Substitutions in a nanobody modelled against a Bacillus carrier domain-containing protein

The target was a carrier domain-containing protein from Bacillus, possibly a single domain of it.

Target sequence: MLDTNNQFIEEKITQIVREVLETNDEINKQLELSELGMDSLASINLIVELEDAFDIVFNDNELLFENFSTIENIIKQIEKLQKNKINN

Starting nanobody, numbered sequentially along the chain: DVQLVESGGGLVQPGGSLRLSCAASESILSRFAMAWYRQGPGEQRELVAVIFLGGSTMYADSVKGRFTISRDNAKNMVYLLMSNLRPEDTAVYYCNRGRRDPWGQGTQVTVSS

Predicted complex (target, then binder):
Amino acid sequence: MLDTNNQFIEEKITQIVREVLETNDEINKQLELSELGMDSLASINLIVELEDAFDIVFNDNELLFENFSTIENIIKQIEKLQKNKINN
Amino acid sequence: DVQLVESGGGLVQPGGSLRLSCAASESILSRFAMAWYRQGPGEQRELVAVIFLGGSTMYADSVKGRFTISRDNAKNMVYLLMSNLRPEDTAVYYCNRGRRDPWGQGTQVTVSS
Repeated sequence: MLDTNNQFIEEKITQIVREVLETNDEINKQLELSELGMDSLASINLIVELEDAFDIVFNDNELLFENFSTIENIIKQIEKLQKNKINN
Repeated sequence: DVQLVESGGGLVQPGGSLRLSCAASESILSRFAMAWYRQGPGEQRELVAVIFLGGSTMYADSVKGRFTISRDNAKNMVYLLMSNLRPEDTAVYYCNRGRRDPWGQGTQVTVSS
């Protein structure tokens, strides 16, 4: 587990989520983002921004809205894809 | 170093059709999801359609069933076919790999009787 990398990833994800939701508030990473107004359009926008920000590609089976429903779930998706690429 | 050139906009009557084109570098189109955004007067850019590298597409609800995003990797092009156009579709349309700077100049679509 890369603790420092996880903190950096979490901060980057959180900033993207704030931009999509148009908020400056801190967001509990376990809070369902739909409770903050994350609708399907915002979720699509979020997925696109995550791919660009982390230079990753989500496969079709990973493009499920529940995989992006909380910051914690998003962290898990990013860590999974980055761990598979790095294999250090 | 990404160069994005949008074209194909114009003035069209309600119910009409247009096909927008986006020329981008081969290395970008082969590596990233590409999306169309639009910006009406006084509004933020909003996502309209996305095509992922795996070929899956997603659309804003306001355009679903009327717009089709596609890509042609051999020509380094992304397209947005717009059908059954409405006055509320009036906007400057942009393509990009997410919401990253720099943006192209966009292409104006005006739907008016």

None of these binders was made or assayed, and all structures and binding effects are predictions.

Step 1 combined G54→Y in CDR2 with G98→S in CDR3, which in silico lowered affinity relative to the starting design. Binder G54 had only grazed target D60, and binder G98 had lain at the edge of target V48 and E49. The variant could not be placed on the target with confidence, so its contacts offered no explanation. Both substitutions added a side chain where glycine had left the backbone free, but their effects could not be separated.

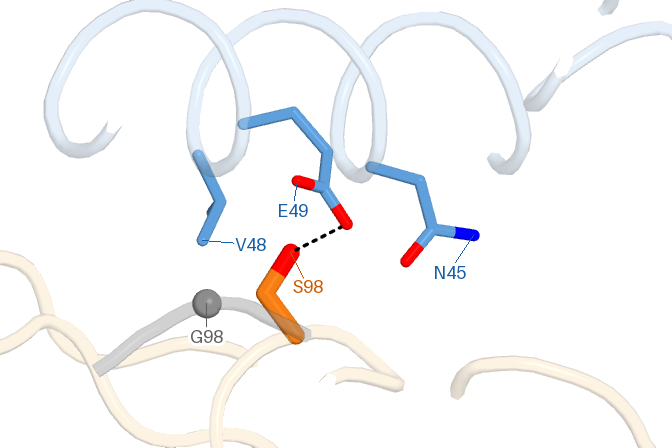
G98→S near target N45, V48 and E49, with the old side chain in gray, the new one in orange and target residues in blue. The close-ups each come from a single predicted structure, whose polar contacts are dashed; the description keeps to bonds found in a majority of the models.

Step 2 tested G54→Y alone, and the variant showed poorer predicted binding than the start. No reliable pose emerged to replace the glancing contact between binder G54 and target D60. Tyrosine offers a broad ring for packing, but in this background it was unfavorable even without the change at binder position 98.

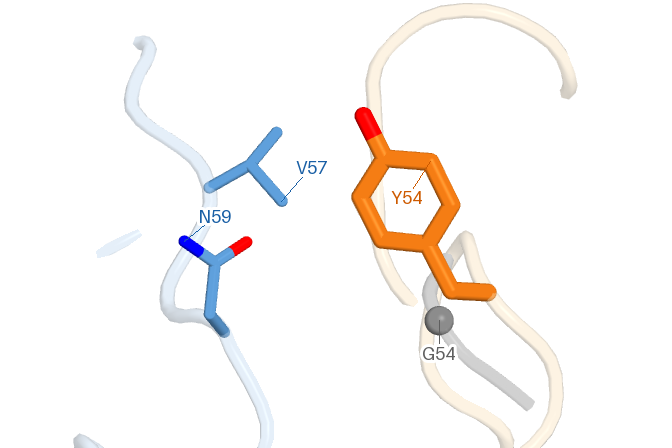
G54→Y laid onto the earlier design's pose, with target V57 and N59.

In step 3, F32→L in CDR1 destabilized the modelled complex. Binder F32 had made only marginal contact with target D55, and the leucine variant had no dependable binding mode. So small a contact hardly explained the loss, and the aromatic ring may instead have supported the nanobody's own loops.

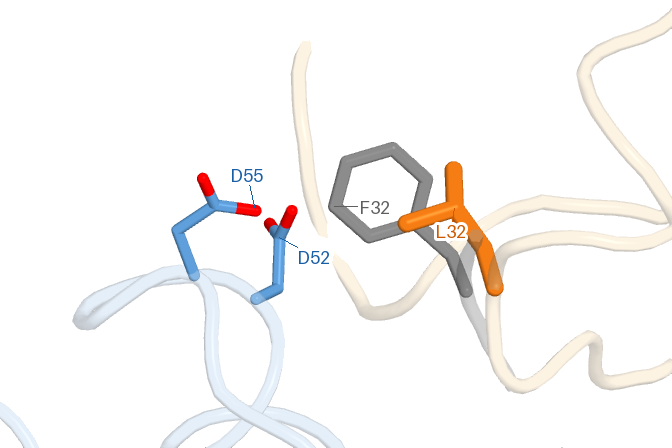
F32→L laid onto the earlier design's pose, with target D52 and D55.

Step 4 evaluated G54→Y with R100→N in CDR3, giving a binder predicted to be looser than the start. Binder R100 had formed a salt bridge with target D52, which neutral asparagine cannot reproduce, and the variant's pose was uncertain. Because G54→Y had already been unfavorable alone, the loss could not be assigned to the missing charge. The starting design remained the best design so far.

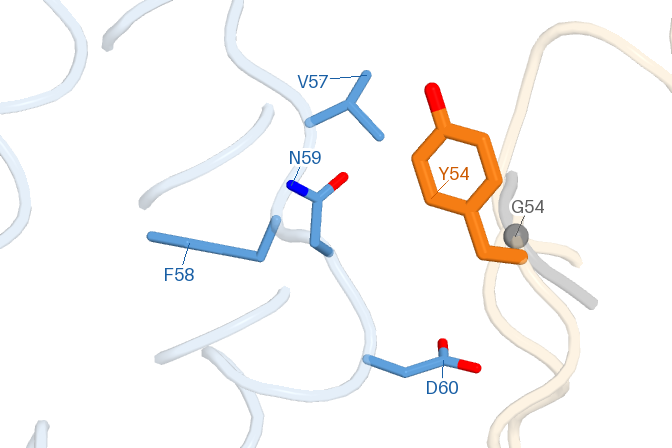
G54→Y with target V57, F58, N59 and D60.

Step 5 paired G54→Y with D101→G in CDR3, and in silico affinity rose sharply. Where binder G54 had merely brushed target D60, Y54 packed against V57 and N59 in a target loop, a fitting role for a flat ring with a polar tip. Binder position 101 had no stable target contact before or after. Comparison with step 2 nevertheless showed that D101→G made the difference when Y54 was present. It may have relieved repulsion from the acidic target surface or let CDR3 settle differently. D101→G was not tested alone, so the tyrosine's own contribution was unknown. Both substitutions were carried forward in the new best design so far.

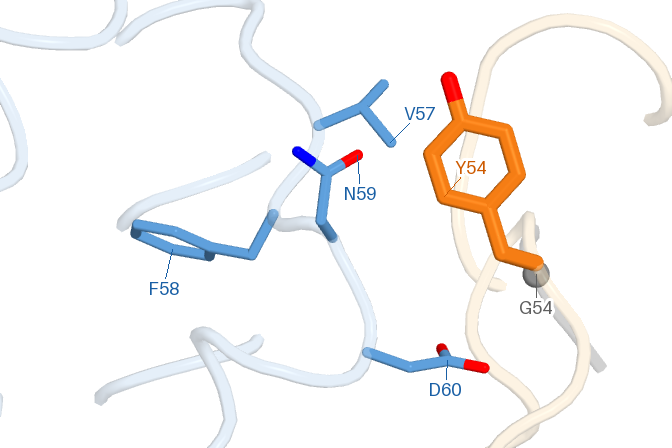
G54→Y beside target V57, F58, N59 and D60.

The step 6 variant, with V50→F and S56→V in CDR2, showed much poorer predicted binding than the best design so far. Binder V50 had packed against V48 on a target helix, and binder S56 had hydrogen-bonded to target D60. The variant had no well-defined pose. Phenylalanine may have crowded the valine pairing, and valine at position 56 had no hydroxyl for the aspartate, so either substitution could have been responsible.

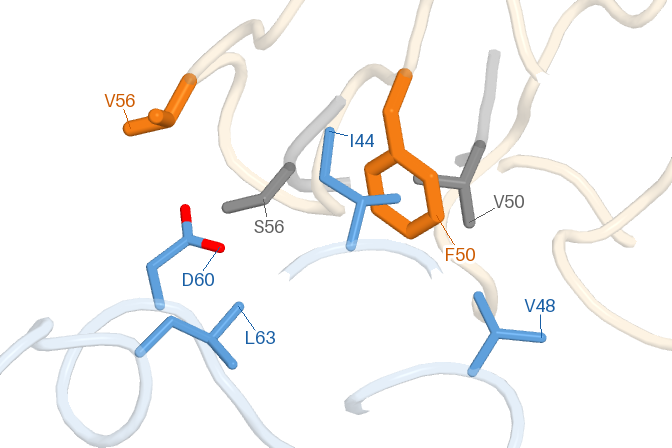
V50→F and S56→V with target I44, V48, D60 and L63.

In step 7, V50→Y alone strongly destabilized the modelled complex. The packing of binder V50 on target V48 gave way to an uncertain placement. As with the phenylalanine in step 6, a large ring probably did not fit a space suited to a compact aliphatic side chain.

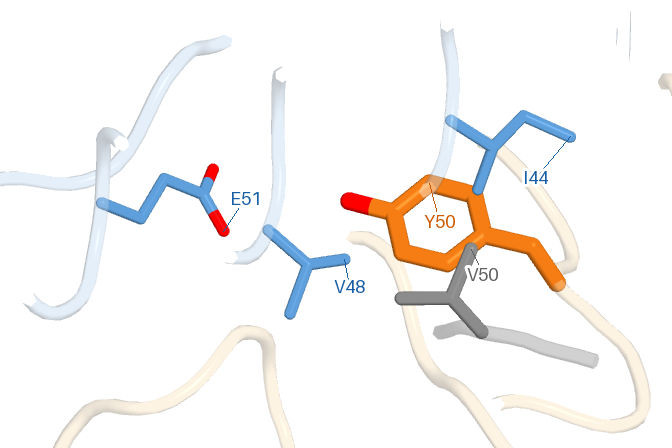
V50→Y with target I44, V48 and E51.

Step 8 evaluated Y54→W with R99→K in CDR3, and the resulting binder was predicted to be far looser than the best design so far. Binder Y54 had rested on target V57 and N59, while binder R99 had packed against target E49 and hydrogen-bonded to it through the backbone. No trustworthy pose was obtained. Both substitutions were conservative, but tryptophan is bulkier than tyrosine, and lysine keeps arginine's charge without its flat guanidinium group. Either change of shape could have mattered.

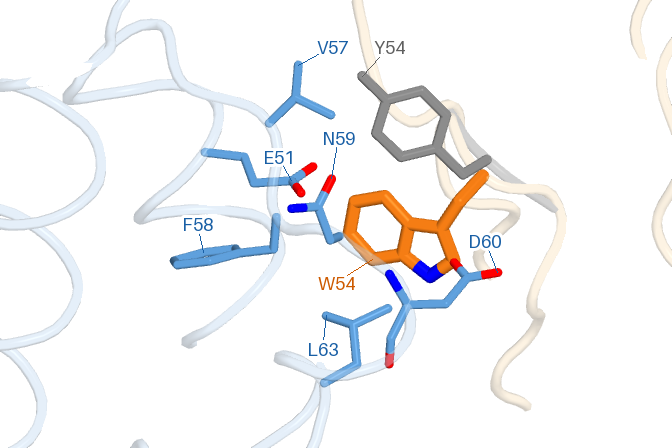
Y54→W laid onto the earlier design's pose, with target E51, V57, F58, N59, D60 and L63.

Step 9 introduced R99→D and R100→N, which in silico lowered affinity steeply. Binder R99 had engaged target E49, and in this background binder R100 had packed on target A53. The variant could not be positioned reliably. The pair removed both positive charges and put a carboxylate near target E49, making electrostatic repulsion a plausible cause, although neither substitution was isolated.

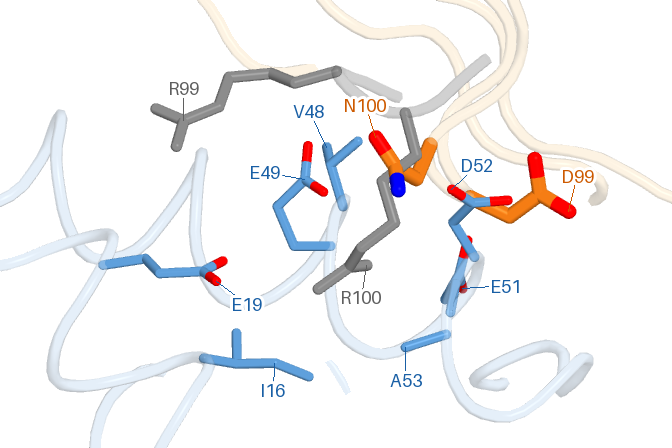
R99→D and R100→N laid onto the earlier design's pose, with target residues including E19, E49, D52 and A53.

The step 10 variant, Y54→K with M58→D in CDR2, showed much weaker predicted binding. Binder Y54 had covered target V57 and N59, and binder M58 had packed against target I44 and F65. The variant's binding mode was unresolved. Both substitutions put a charge in place of a packing side chain. Burying aspartate against isoleucine and phenylalanine would be especially costly, but its share of the loss was unknown.

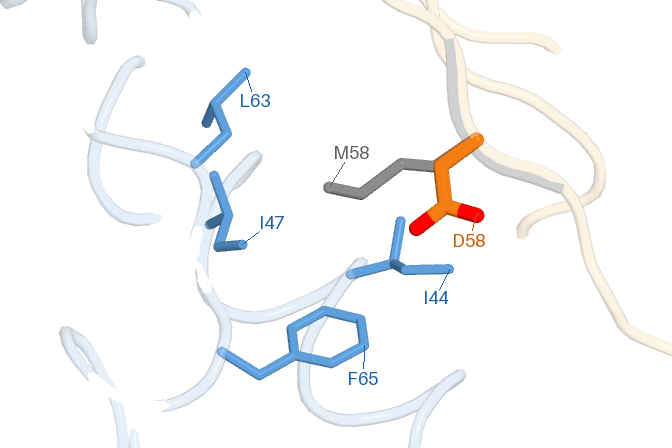
M58→D laid onto the earlier design's pose, with target I44, I47, L63 and F65.

In step 11, F32→L with Y54→W greatly destabilized the modelled complex. Binder F32 had lain at the fringe of target D55 and binder Y54 against target V57 and N59, whereas the variant had no convincing pose. Each substitution had appeared in an earlier unfavorable variant, but only F32→L had been tested alone, so the evidence against tryptophan remained indirect.

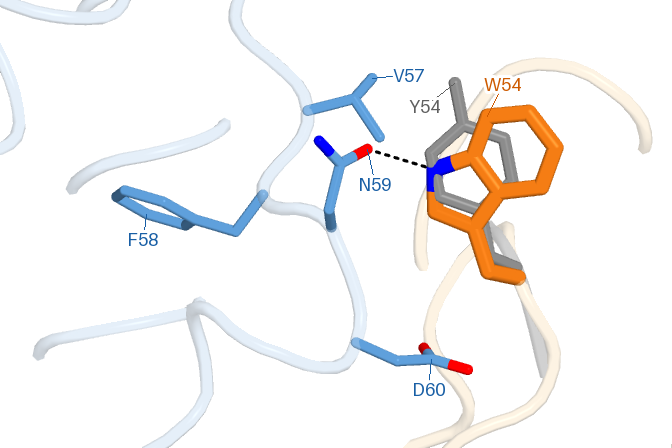
Y54→W with target V57, F58, N59 and D60.

Step 12 evaluated R31→Q in CDR1 with S56→R, giving a binder expected to be far looser than the best design so far. Binder R31 had only skimmed target V57, and binder S56 had hydrogen-bonded to target D60. Arginine could in principle pair with that aspartate, but no reliable pose was found. The site may have suited a short hydroxyl side chain better than a long charged one, which would also fit step 6. The loss of R31 could equally have contributed.

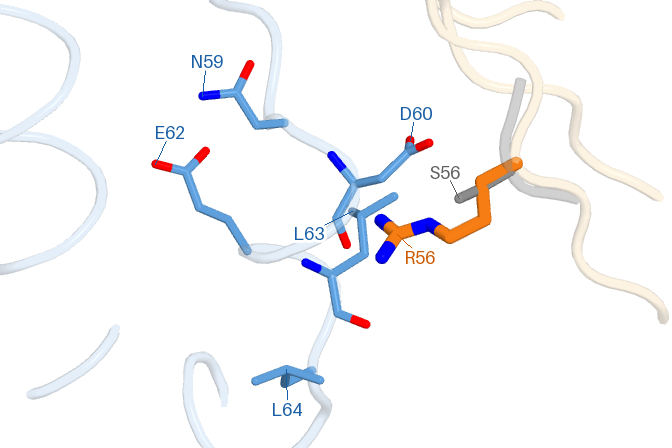
S56→R laid onto the earlier design's pose, with target N59, D60, E62, L63 and L64.

Step 13 tested V50→G, and in silico affinity fell sharply. Glycine removed the binder side chain that had packed on target V48, and the pose became uncertain. Together with step 7, this suggested a narrow size requirement at binder position 50, with glycine leaving a gap and an aromatic ring overfilling it.

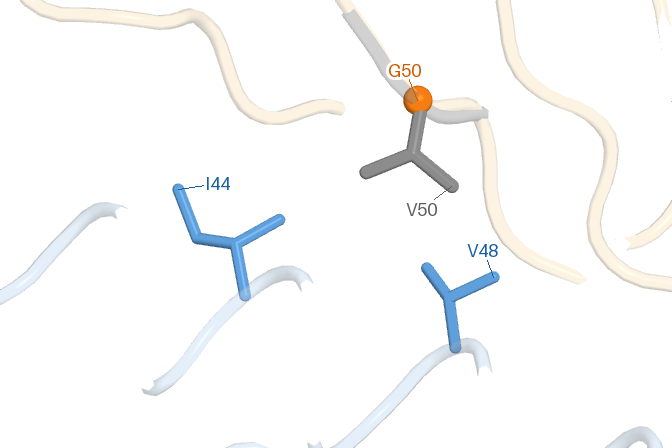
V50→G laid onto the earlier design's pose, with target I44 and V48.

The step 14 variant, L29→V in CDR1, showed better predicted binding than the best design so far. Neither leucine nor valine at this binder position made a persistent target contact, so direct contacts did not explain the gain. The smaller, branched side chain may have altered how CDR1 sat on the nanobody. L29→V was carried forward alongside G54→Y and D101→G.

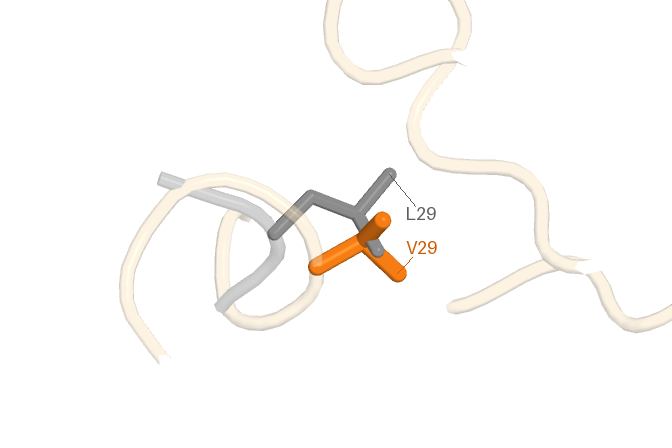
L29→V, with no target residue close enough to be drawn.

In step 15, F52→Y in CDR2 with R99→K strongly destabilized the modelled complex. Binder F52 had packed among target I47, E51 and L63. Binder R99 had by then added a hydrogen bond to target N45 to its contacts with target E49. The variant had no dependable pose. The tyrosine hydroxyl may have been poorly accommodated in a largely nonpolar site, or lysine may again have been an inadequate stand-in for arginine, as was possible in step 8.

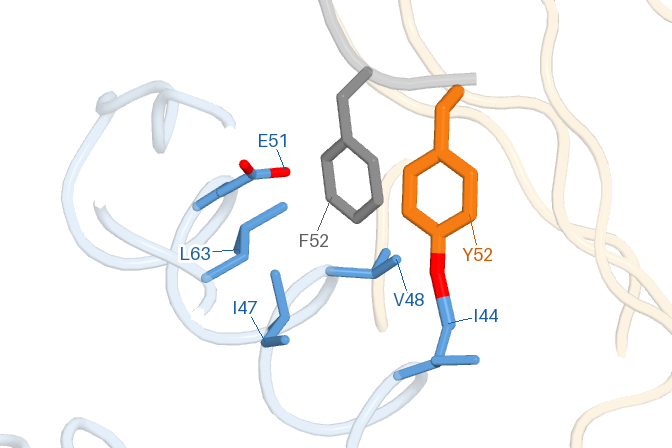
F52→Y with target I44, I47, V48, E51 and L63.

Step 16 evaluated G98→S with R100→N, and the resulting binder was predicted to be tighter than the best design so far. Binder G98 had only grazed target V48, E49 and D52, whereas S98 packed against D52 and hydrogen-bonded to it. Binder R100, which in this background had formed salt bridges with target E19 and E49, gave way to an N100 hydrogen bond with E49. Elsewhere, binder M58 gained packing on target I47. Short hydrogen-bond donors may have fitted closely against the acidic helix, but neither substitution could be credited separately. Both were kept, although each had appeared earlier in unfavorable combinations.

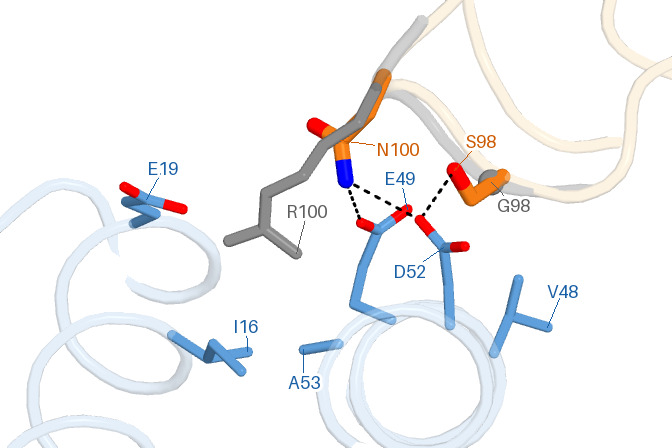
G98→S and R100→N with target I16, E19, V48, E49, D52 and A53.

The best design overall carried L29→V, G54→Y, G98→S, R100→N and D101→G. It was predicted to bind far better than the start, with a confidently modelled interface.

Final sequence: DVQLVESGGGLVQPGGSLRLSCAASESIVSRFAMAWYRQGPGEQRELVAVIFLYGSTMYADSVKGRFTISRDNAKNMVYLLMSNLRPEDTAVYYCNRSRNGPWGQGTQVTVSS

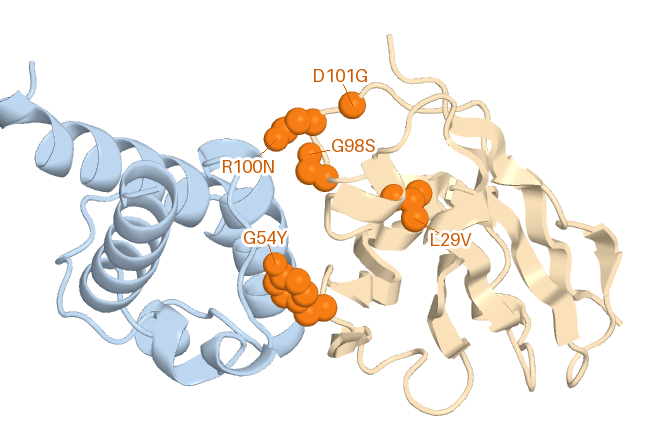
The whole final complex, with the target in pale blue, the binder in pale orange and the side chains that differ from the start as orange spheres.

For this target, the predictions favored nonpolar side chains over the hydrophobic helical face. Binder framework residue L47 covered target L41, I44 and N45, and a compact V50 met target V48. The ring of binder F52 lay among target I47, V48, E51 and L63, while the flexible binder M58 reached target I44, I47, L63 and F65. Beside this core, binder L53 and Y54 packed on the target loop at V57, and the small hydroxyl side chain of binder S56 bonded to target D60.

Along the target's acidic edge, the predictions favored positive charges and hydrogen-bond donors in CDR3. Binder R97 formed salt bridges with target D52 and D55, binder S98 bonded to target D52, and binder R99 and N100 engaged target E49. Away from direct contact, they favored valine at binder position 29 and, alongside Y54, glycine in place of aspartate at 101.

The clearest changes to avoid were tyrosine or glycine at binder position 50 and leucine at 32. On evidence from paired substitutions only, the predictions also disfavored aspartate at binder positions 58 and 99, lysine at 99, tyrosine at 52, tryptophan or lysine at 54, and replacement of S56.